Target, a TIGR02391 family protein from Halobacteroides halobius (possibly a single domain of it): MQFREDHFQELIGEWTLVPELLFHQSITEEAWPSMKIGKYDNAVFEAFKLVEIRVREIGNFPQDKIGVALIREAFNVDSGPLQNFDLPKAEQEAISHFFSGAIGLYKNPHSHRKVELEFKEAFEMVLIASHLLSKLDSIEERISEKIYNMLRL

Starting design, an 80-residue minibinder: QEKEEVKKLVISELRKELFGPGGADNDEERTFRIIMRFLRKIYEKAEEKGTEEGKEMIERVKAVYDFLEKEVKKREEKKQ

In silico complex, binder last:
Amino acid sequence: MQFREDHFQELIGEWTLVPELLFHQSITEEAWPSMKIGKYDNAVFEAFKLVEIRVREIGNFPQDKIGVALIREAFNVDSGPLQNFDLPKAEQEAISHFFSGAIGLYKNPHSHRKVELEFKEAFEMVLIASHLLSKLDSIEERISEKIYNMLRL
Amino acid sequence: QEKEEVKKLVISELRKELFGPGGADNDEERTFRIIMRFLRKIYEKAEEKGTEEGKEMIERVKAVYDFLEKEVKKREEKKQ
Repeated sequence: MQFREDHFQELIGEWTLVPELLFHQSITEEAWPSMKIGKYDNAVFEAFKLVEIRVREIGNFPQDKIGVALIREAFNVDSGPLQNFDLPKAEQEAISHFFSGAIGLYKNPHSHRKVELEFKEAFEMVLIASHLLSKLDSIEERISEKIYNMLRL
Repeated sequence: QEKEEVKKLVISELRKELFGPGGADNDEERTFRIIMRFLRKIYEKAEEKGTEEGKEMIERVKAVYDFLEKEVKKREEKKQ
């Protein structure tokens, strides 16, 4: 396994001090442990699985709705429960494409080249997932605020 | 009776605002469940604050939530 803890700190020093400041809490709890032990493919998979789970949760999708199909339905510009219909259609399509691309590229094993991920590339991918989770939190808050304001009337 | 019609109007407006131009064509049960989940979150937040505005919000949330729960159960029974 394992580097001794003080030896590991020497190798990745500043990195071990930063995760809570850089990542969405779900990433820190669920994906970062795999990063710390060098299981980079696992970390990336877990990170984007968290994104998928949150989308499914917010949109009340069934458990068998997965992957790009889930994302495209969730952010559908005509009816998607996570879409912001107040925005120009181009921006609505941009968020749909962004989530779809990330999920399609990083959750599909056939999309990966058969080259092991290095720490730097895995870190960048996990950070993307972290950003997507933060966007989902903002989407959830927007929906909650709209409902709250309707109930006040 | 009048209160039930007000709840239907509120739900109709929420669906239009949240689910876009195709929202009326969406599965009603799923959209009701989405709204119910957010109502629970609003309830929890209002309960935590403990303000007088929060108490009024709790009452409105419960009224709408109970209505939606009945509507969902009706639709589940029709599928049987």

The target site combines a nonpolar helical patch (Ile143, Ile147, Tyr148, Met150, Leu151), acidic residues (Glu57, Glu73, Glu140, Glu141) and loops around Asn60 and Pro81. The binder covers it with three helices and the loop between the first two. None of these binders has been made or assayed, and all structures and binding effects are computed.

## Design 1

p.Arg33Ile/p.Lys41Tyr on the binder: predicted binding is far below that of the starting design. In helix 2, binder Arg33 originally lies against target Asn60, and Lys41 against target Glu140. The mutant cannot be placed reliably, so its contacts are unknown. Losing positive charge beside an acidic surface may contribute.

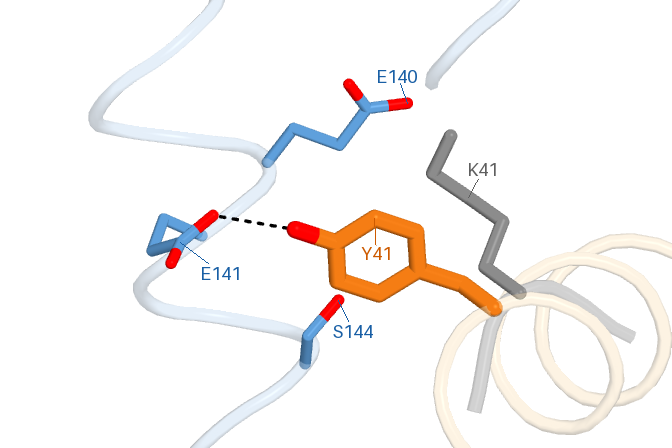
Close-up of p.Lys41Tyr with target Glu140, Glu141 and Ser144, showing the old side chain in gray, the new one in orange and target residues in blue. Only one of the repeated predictions is pictured each time, with dashes for its possible hydrogen bonds; the discussion ignores those that don't recur across predictions.

## Design 2

If p.Glu13Gln/p.Leu14Thr/p.Arg33Lys/p.Met57Gly were made, binding would be expected to be severely compromised. The first three positions keep their partners, but glycine in helix 3 gives up the packing of binder Met57 against target Tyr148, Leu151 and Arg152. That loss is a plausible cause, and glycine also tends to destabilize helices.

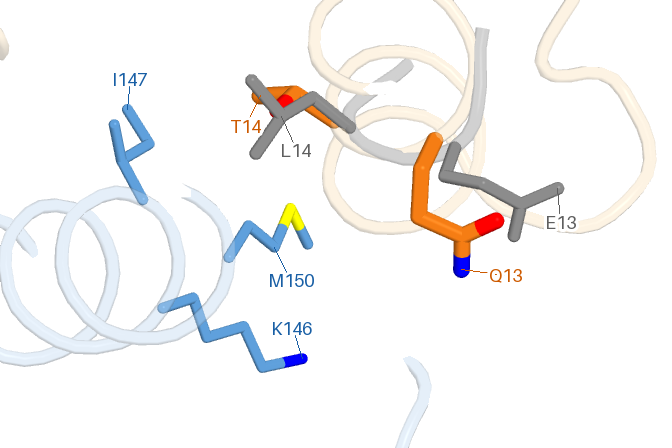
p.Leu14Thr and p.Glu13Gln with target Lys146, Ile147 and Met150.

## Design 3

The short version for p.Gly22Lys/p.Phe38Gln: better predicted binding. In the binder loop, Lys22 only grazes target Asp78, losing the backbone hydrogen bond that glycine made. In helix 2, Gln38 gives up phenylalanine's packing on target Ile58 and Ile143, stays against Ser144 and Ile147, and hydrogen-bonds to Glu140. An amide may suit this border between polar and nonpolar surface, although neither mutation is tested alone. Both are carried forward in the best design so far.

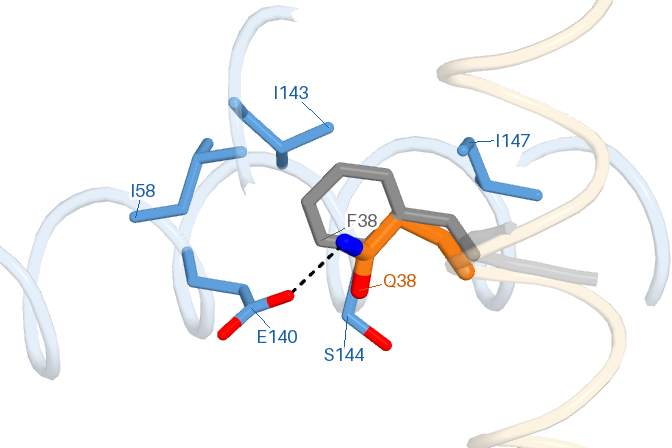
p.Phe38Gln with target Ile58, Glu140, Ile143, Ser144 and Ile147.

## Design 4

p.Leu14Phe/p.Leu39Ile/p.Lys41Met/p.Arg60Phe on the binder: predicted binding is sharply down against the best design so far. Binder Phe14 adds a contact with target Ile143, and Ile39 remains peripheral. However, Met41 puts no charge beside target Glu140, and Phe60 replaces arginine's hydrogen bonds to the backbone of target Leu151 and Arg152 with packing on Leu151. Binder Lys45 also loses its salt bridge to target Glu141. The polar losses may outweigh the added packing.

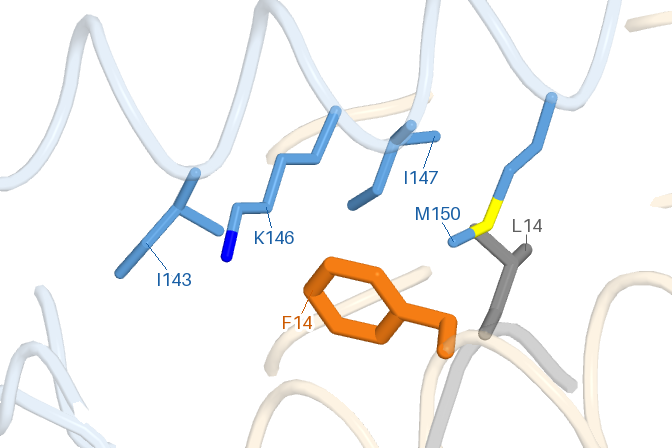
p.Leu14Phe with target Ile143, Lys146, Ile147 and Met150.

## Design 5

With p.Glu13Arg/p.Phe19Leu/p.Arg30Asp/p.Leu39Val, binding is expected to be much weaker. Binder Asp30 hydrogen-bonds to target Asn60 but loses arginine's loop packing and salt bridge to Glu73, and the reversed charge plausibly suits this region poorly. Binder Leu19 no longer rests on target Pro81. Arg13 packs on target Met150, while Val39 stays marginal.

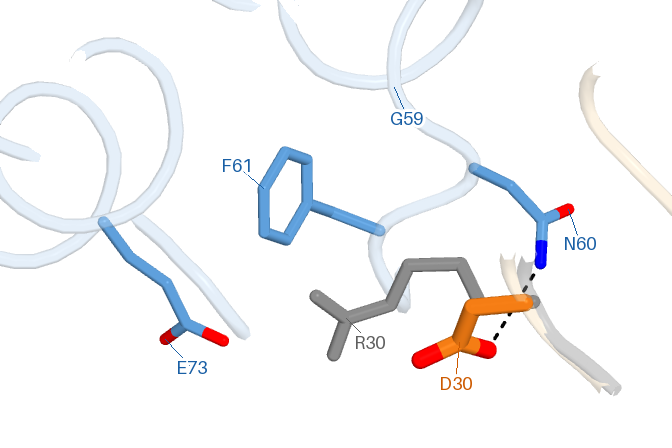
p.Arg30Asp with target Gly59, Asn60, Phe61 and Glu73.

## Design 6

In brief, p.Lys45Asn/p.Arg60Phe is predicted to bind worse. The short, neutral binder Asn45 loses the salt bridge to target Glu141. Phe60 again touches target Leu151 but cannot donate hydrogen bonds to the backbone at the end of that helix. Either loss could account for the decline.

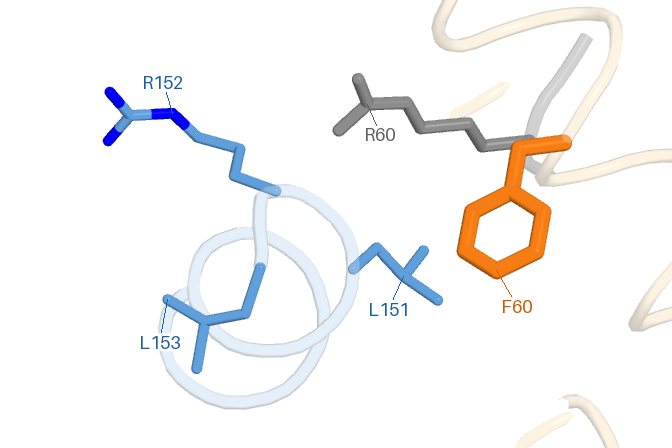
p.Arg60Phe with target Leu151, Arg152 and Leu153.

## Design 7

p.Gly20Leu/p.Arg37Lys/p.Leu39Ile/p.Ile42Ser on the binder: computed binding falls far below the best design so far. No dependable binding arrangement emerges. Before mutation, binder Arg37 bridges target Glu57 and Glu140, and Ile42 packs on target Ile147 and Tyr148, whereas Gly20 and Leu39 are at the fringe. A small, polar serine would be expected to cover that nonpolar patch poorly.

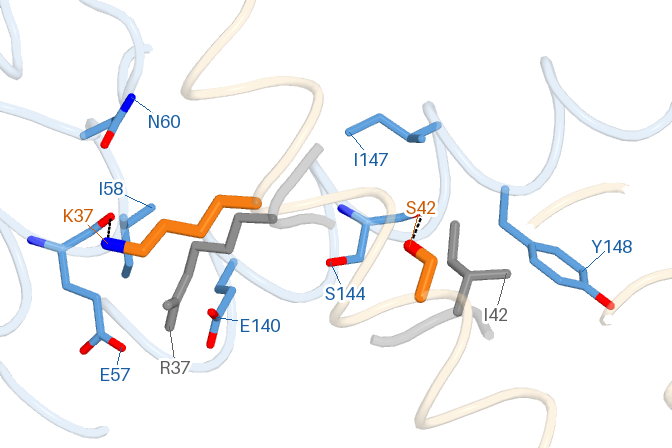
p.Arg37Lys and p.Ile42Ser with target Glu57, Glu140, Ile147, Tyr148 and nearby residues.

## Design 8

If p.Glu17Trp/p.Ile34Val/p.Glu53Ala/p.Arg60Tyr were introduced, binding would be expected to suffer greatly. Binder Trp17 adds packing on target Ile143 but offers no countercharge to Lys146. The shorter Val34 keeps target Gly59 and loses Pro81, and Tyr60 has no stable contact in place of arginine's hydrogen bonds. Position 53 stays off the interface.

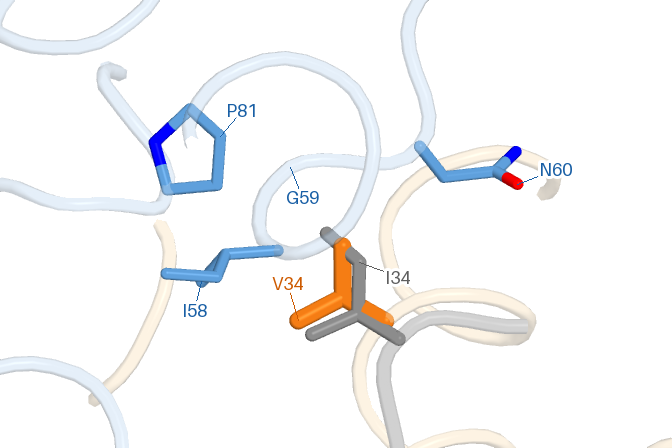
p.Ile34Val with target Ile58, Gly59, Asn60 and Pro81.

## Design 9

The short version for p.Leu14Val/p.Ile34Asn/p.Lys41Val/p.Arg60Glu: far worse predicted binding. The model gives no trustworthy complex, so the cause is uncertain. The mutations shrink binder Leu14 over target Ile147 and Met150, make Ile34 polar beside target Pro81, and remove the positive charges facing target Glu140 and the backbone of Leu151 and Arg152.

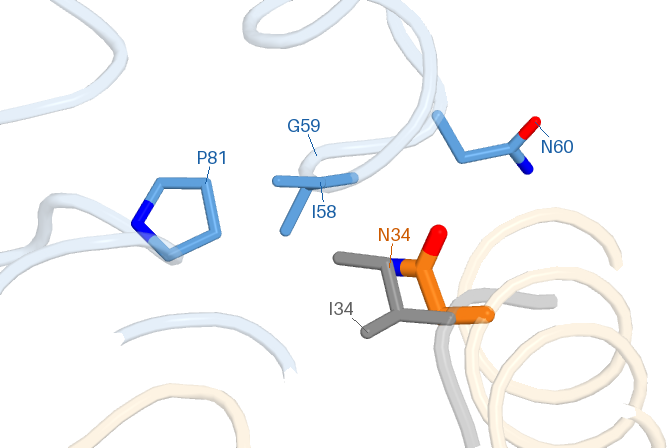
p.Ile34Asn with target Ile58, Gly59, Asn60 and Pro81.

## Design 10

p.Phe19Tyr/p.Arg33Gly/p.Ile42Val/p.Glu53Val on the binder: predicted binding is down by a wide margin. Binder Tyr19 keeps the ring contact with target Pro81, and Val53 remains away from the target. Gly33 nearly loses target Asn60, while Val42 holds Tyr148 but not Ile147. Thinner packing and a glycine within helix 2 may both contribute.

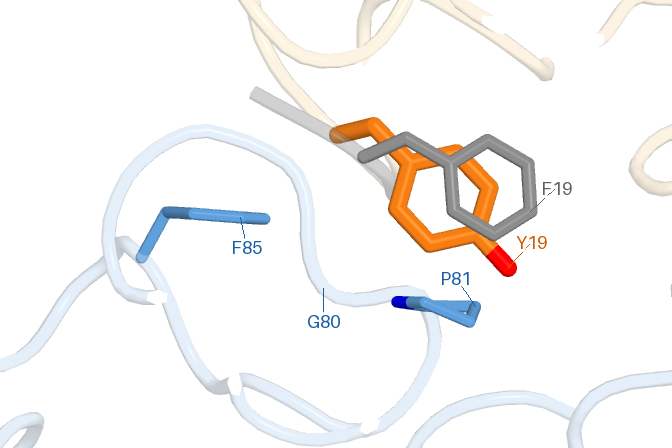
p.Phe19Tyr with target Gly80, Pro81 and Phe85.

## Design 11

Were p.Leu14Val/p.Ile35Phe made, binding would be expected to weaken. Binder Val14 still meets target Ile147 and Met150, and Phe35 meets Ile147 as isoleucine did, so the contacts do not explain the result. Valine's shorter reach and lower helix propensity are possible factors.

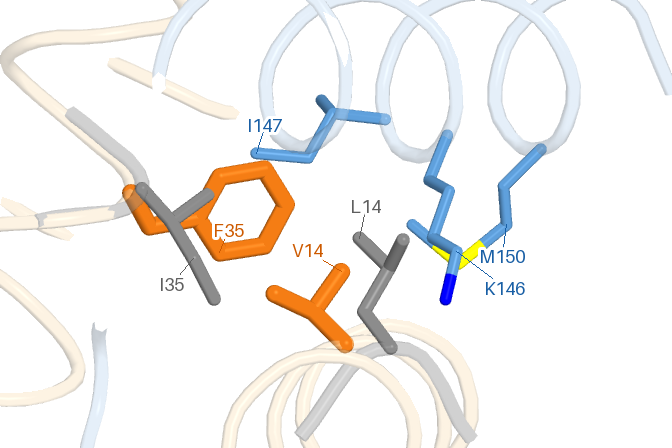
p.Leu14Val and p.Ile35Phe with target Lys146, Ile147 and Met150.

## Design 12

In short, p.Leu14Val/p.Leu18Asp/p.Arg30Leu/p.Ile35Val is predicted to bind much worse. Binder Asp18 abandons leucine's packing on target Ile143 and Ile147 and only brushes Lys146, while Val14 loses steady contact. Helix 1 thus appears to lose much of its nonpolar hold. Leu30 also forfeits the salt bridge to target Glu73, although Val35 stays on Ile147.

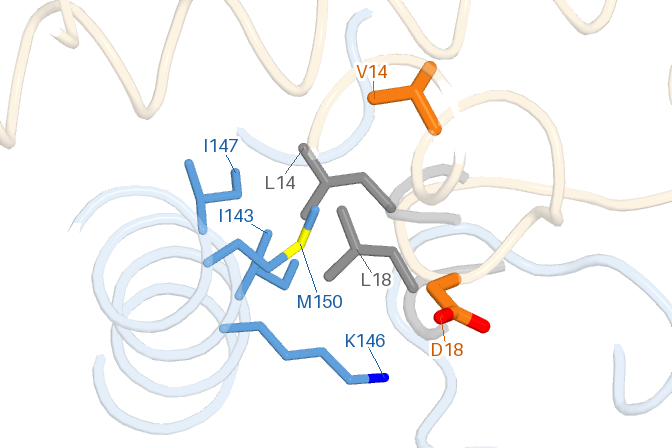
p.Leu18Asp and p.Leu14Val with target Ile143, Lys146, Ile147 and Met150.

## Design 13

p.Lys22His/p.Arg30Lys on the binder: predicted binding is about level with the best design so far. Binder His22, like lysine, only skims target Asp78. Lys30 loses target Gly59 but retains Asn60, Phe61 and the Glu73 salt bridge, suggesting that either long cation can serve here. Neither mutation is carried forward.

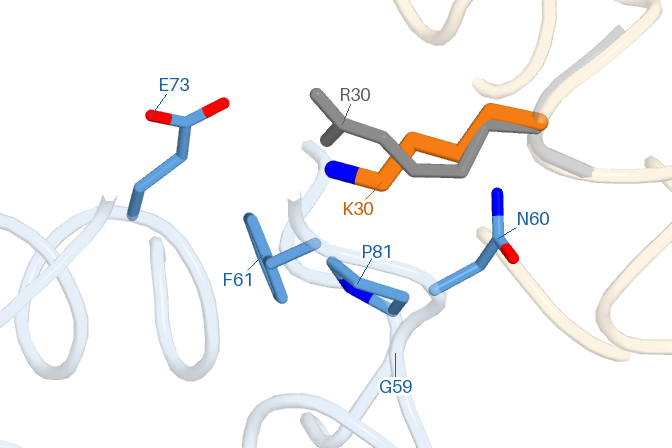
p.Arg30Lys with target Gly59, Asn60, Phe61, Glu73 and Pro81.

## Design 14

If p.Gly20Trp/p.Lys22Arg/p.Arg33Thr/p.Arg37Lys were made, predicted binding would be badly impaired. Binder Trp20 gains contacts with target Ser79 and Pro81, Arg22 has no steady partner, and Thr33 stays on target Asn60. Lys37 hydrogen-bonds to the backbone of target Glu57 but loses arginine's salt bridges to Glu57 and Glu140, though binder Lys41 now pairs with the latter. Arginine's broad guanidinium group may be better at spanning both acids.

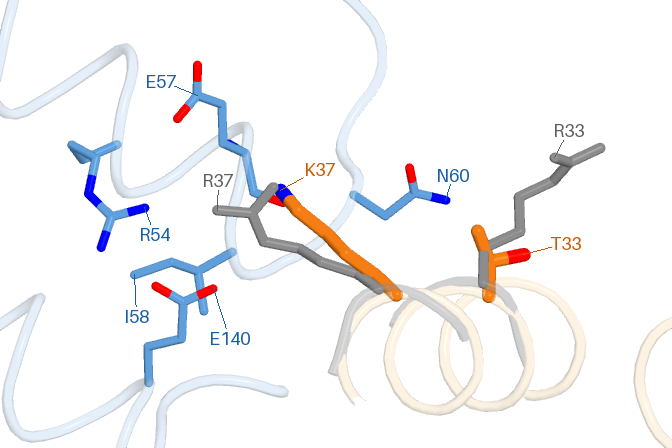
p.Arg37Lys and p.Arg33Thr with target Arg54, Glu57, Ile58, Asn60 and Glu140.

## Design 15

The short version for p.Phe19Ile/p.Arg30Lys/p.Ile35Thr/p.Glu53Gln: worse modelled binding. Binder Ile19 loses target Pro81, and Lys30 now hydrogen-bonds to the backbone of target Asn60 without bridging to Glu73. Thr35 stays on target Ile147, and Gln53 is off the interface. Binder Leu14 and Leu18 also shed some packing. Because Lys30 is tolerated in design 13, the accompanying mutations are probably involved.

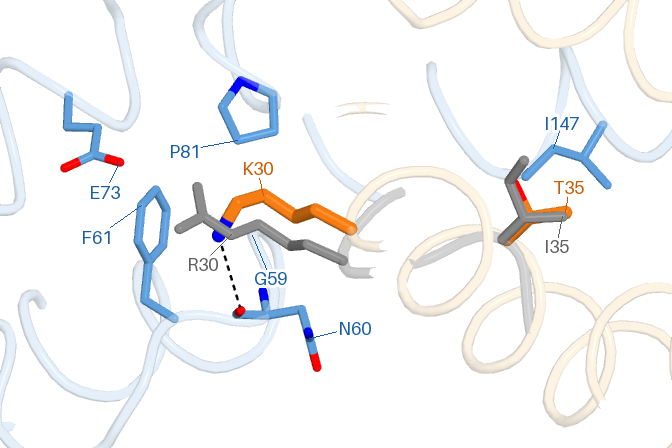
p.Arg30Lys and p.Ile35Thr with target Asn60, Phe61, Glu73, Ile147 and nearby residues.

## Design 16

p.Val10Leu/p.Leu14Met/p.Lys45Arg/p.Glu48Ala on the binder: predicted binding is up against the best design so far. Binder Leu10 packs on target Met150, which valine hardly reached. Met14 keeps target Ile147 and Met150 and extends to Leu151. Arg45 preserves the salt bridge to target Glu141, and position 48 has no steady contact before or after. Fuller coverage of the nonpolar patch is a plausible explanation, though no mutation is isolated. All four are carried forward.

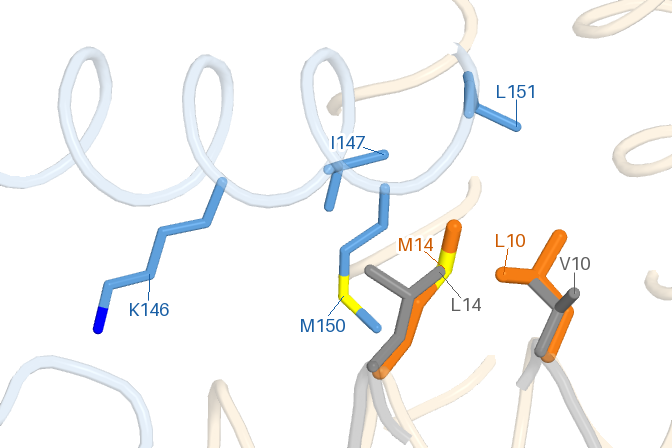
p.Leu14Met and p.Val10Leu with target Lys146, Ile147, Met150 and Leu151.

## Final design

Design 16 is the best overall, with a confidently modelled interface and better predicted binding than the start. It carries p.Val10Leu/p.Leu14Met/p.Gly22Lys/p.Phe38Gln/p.Lys45Arg/p.Glu48Ala.

Final sequence: QEKEEVKKLLISEMRKELFGPKGADNDEERTFRIIMRQLRKIYERAEAKGTEEGKEMIERVKAVYDFLEKEVKKREEKKQ

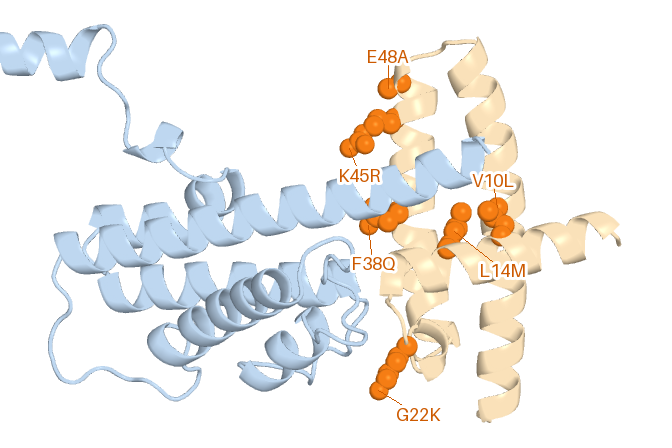
The final complex, with the target in pale blue, the binder in pale orange and side chains that differ from the start as orange spheres.

## What the target wants from a binder

The predictions favor aliphatic side chains with enough reach to cover the target's nonpolar patch from Ile143 to Leu151: binder Leu10, Met14, Leu18, Ile35, Ile42 and Met57. They also favor an aromatic ring at binder position 19 against target Pro81, isoleucine at 34 by the Gly59 loop, and a hydrogen-bonding glutamine at 38 beside target Glu140.

Around this core, they favor long cations on the binder: arginine or lysine at 30 for target Glu73 and at 45 for Glu141, arginine at 37 for Glu57 and Glu140, lysine at 41 near Glu140, and arginine at 60 for the backbone of Leu151 and Arg152. Binder Glu17 supplies the opposite charge for target Lys146.

Because mutations always come in groups, individual assignments remain inferences. Taken together, the predictions argue against shortening the core side chains, placing glycine in the helices, or trading these salt bridges and hydrogen bonds for nonpolar bulk.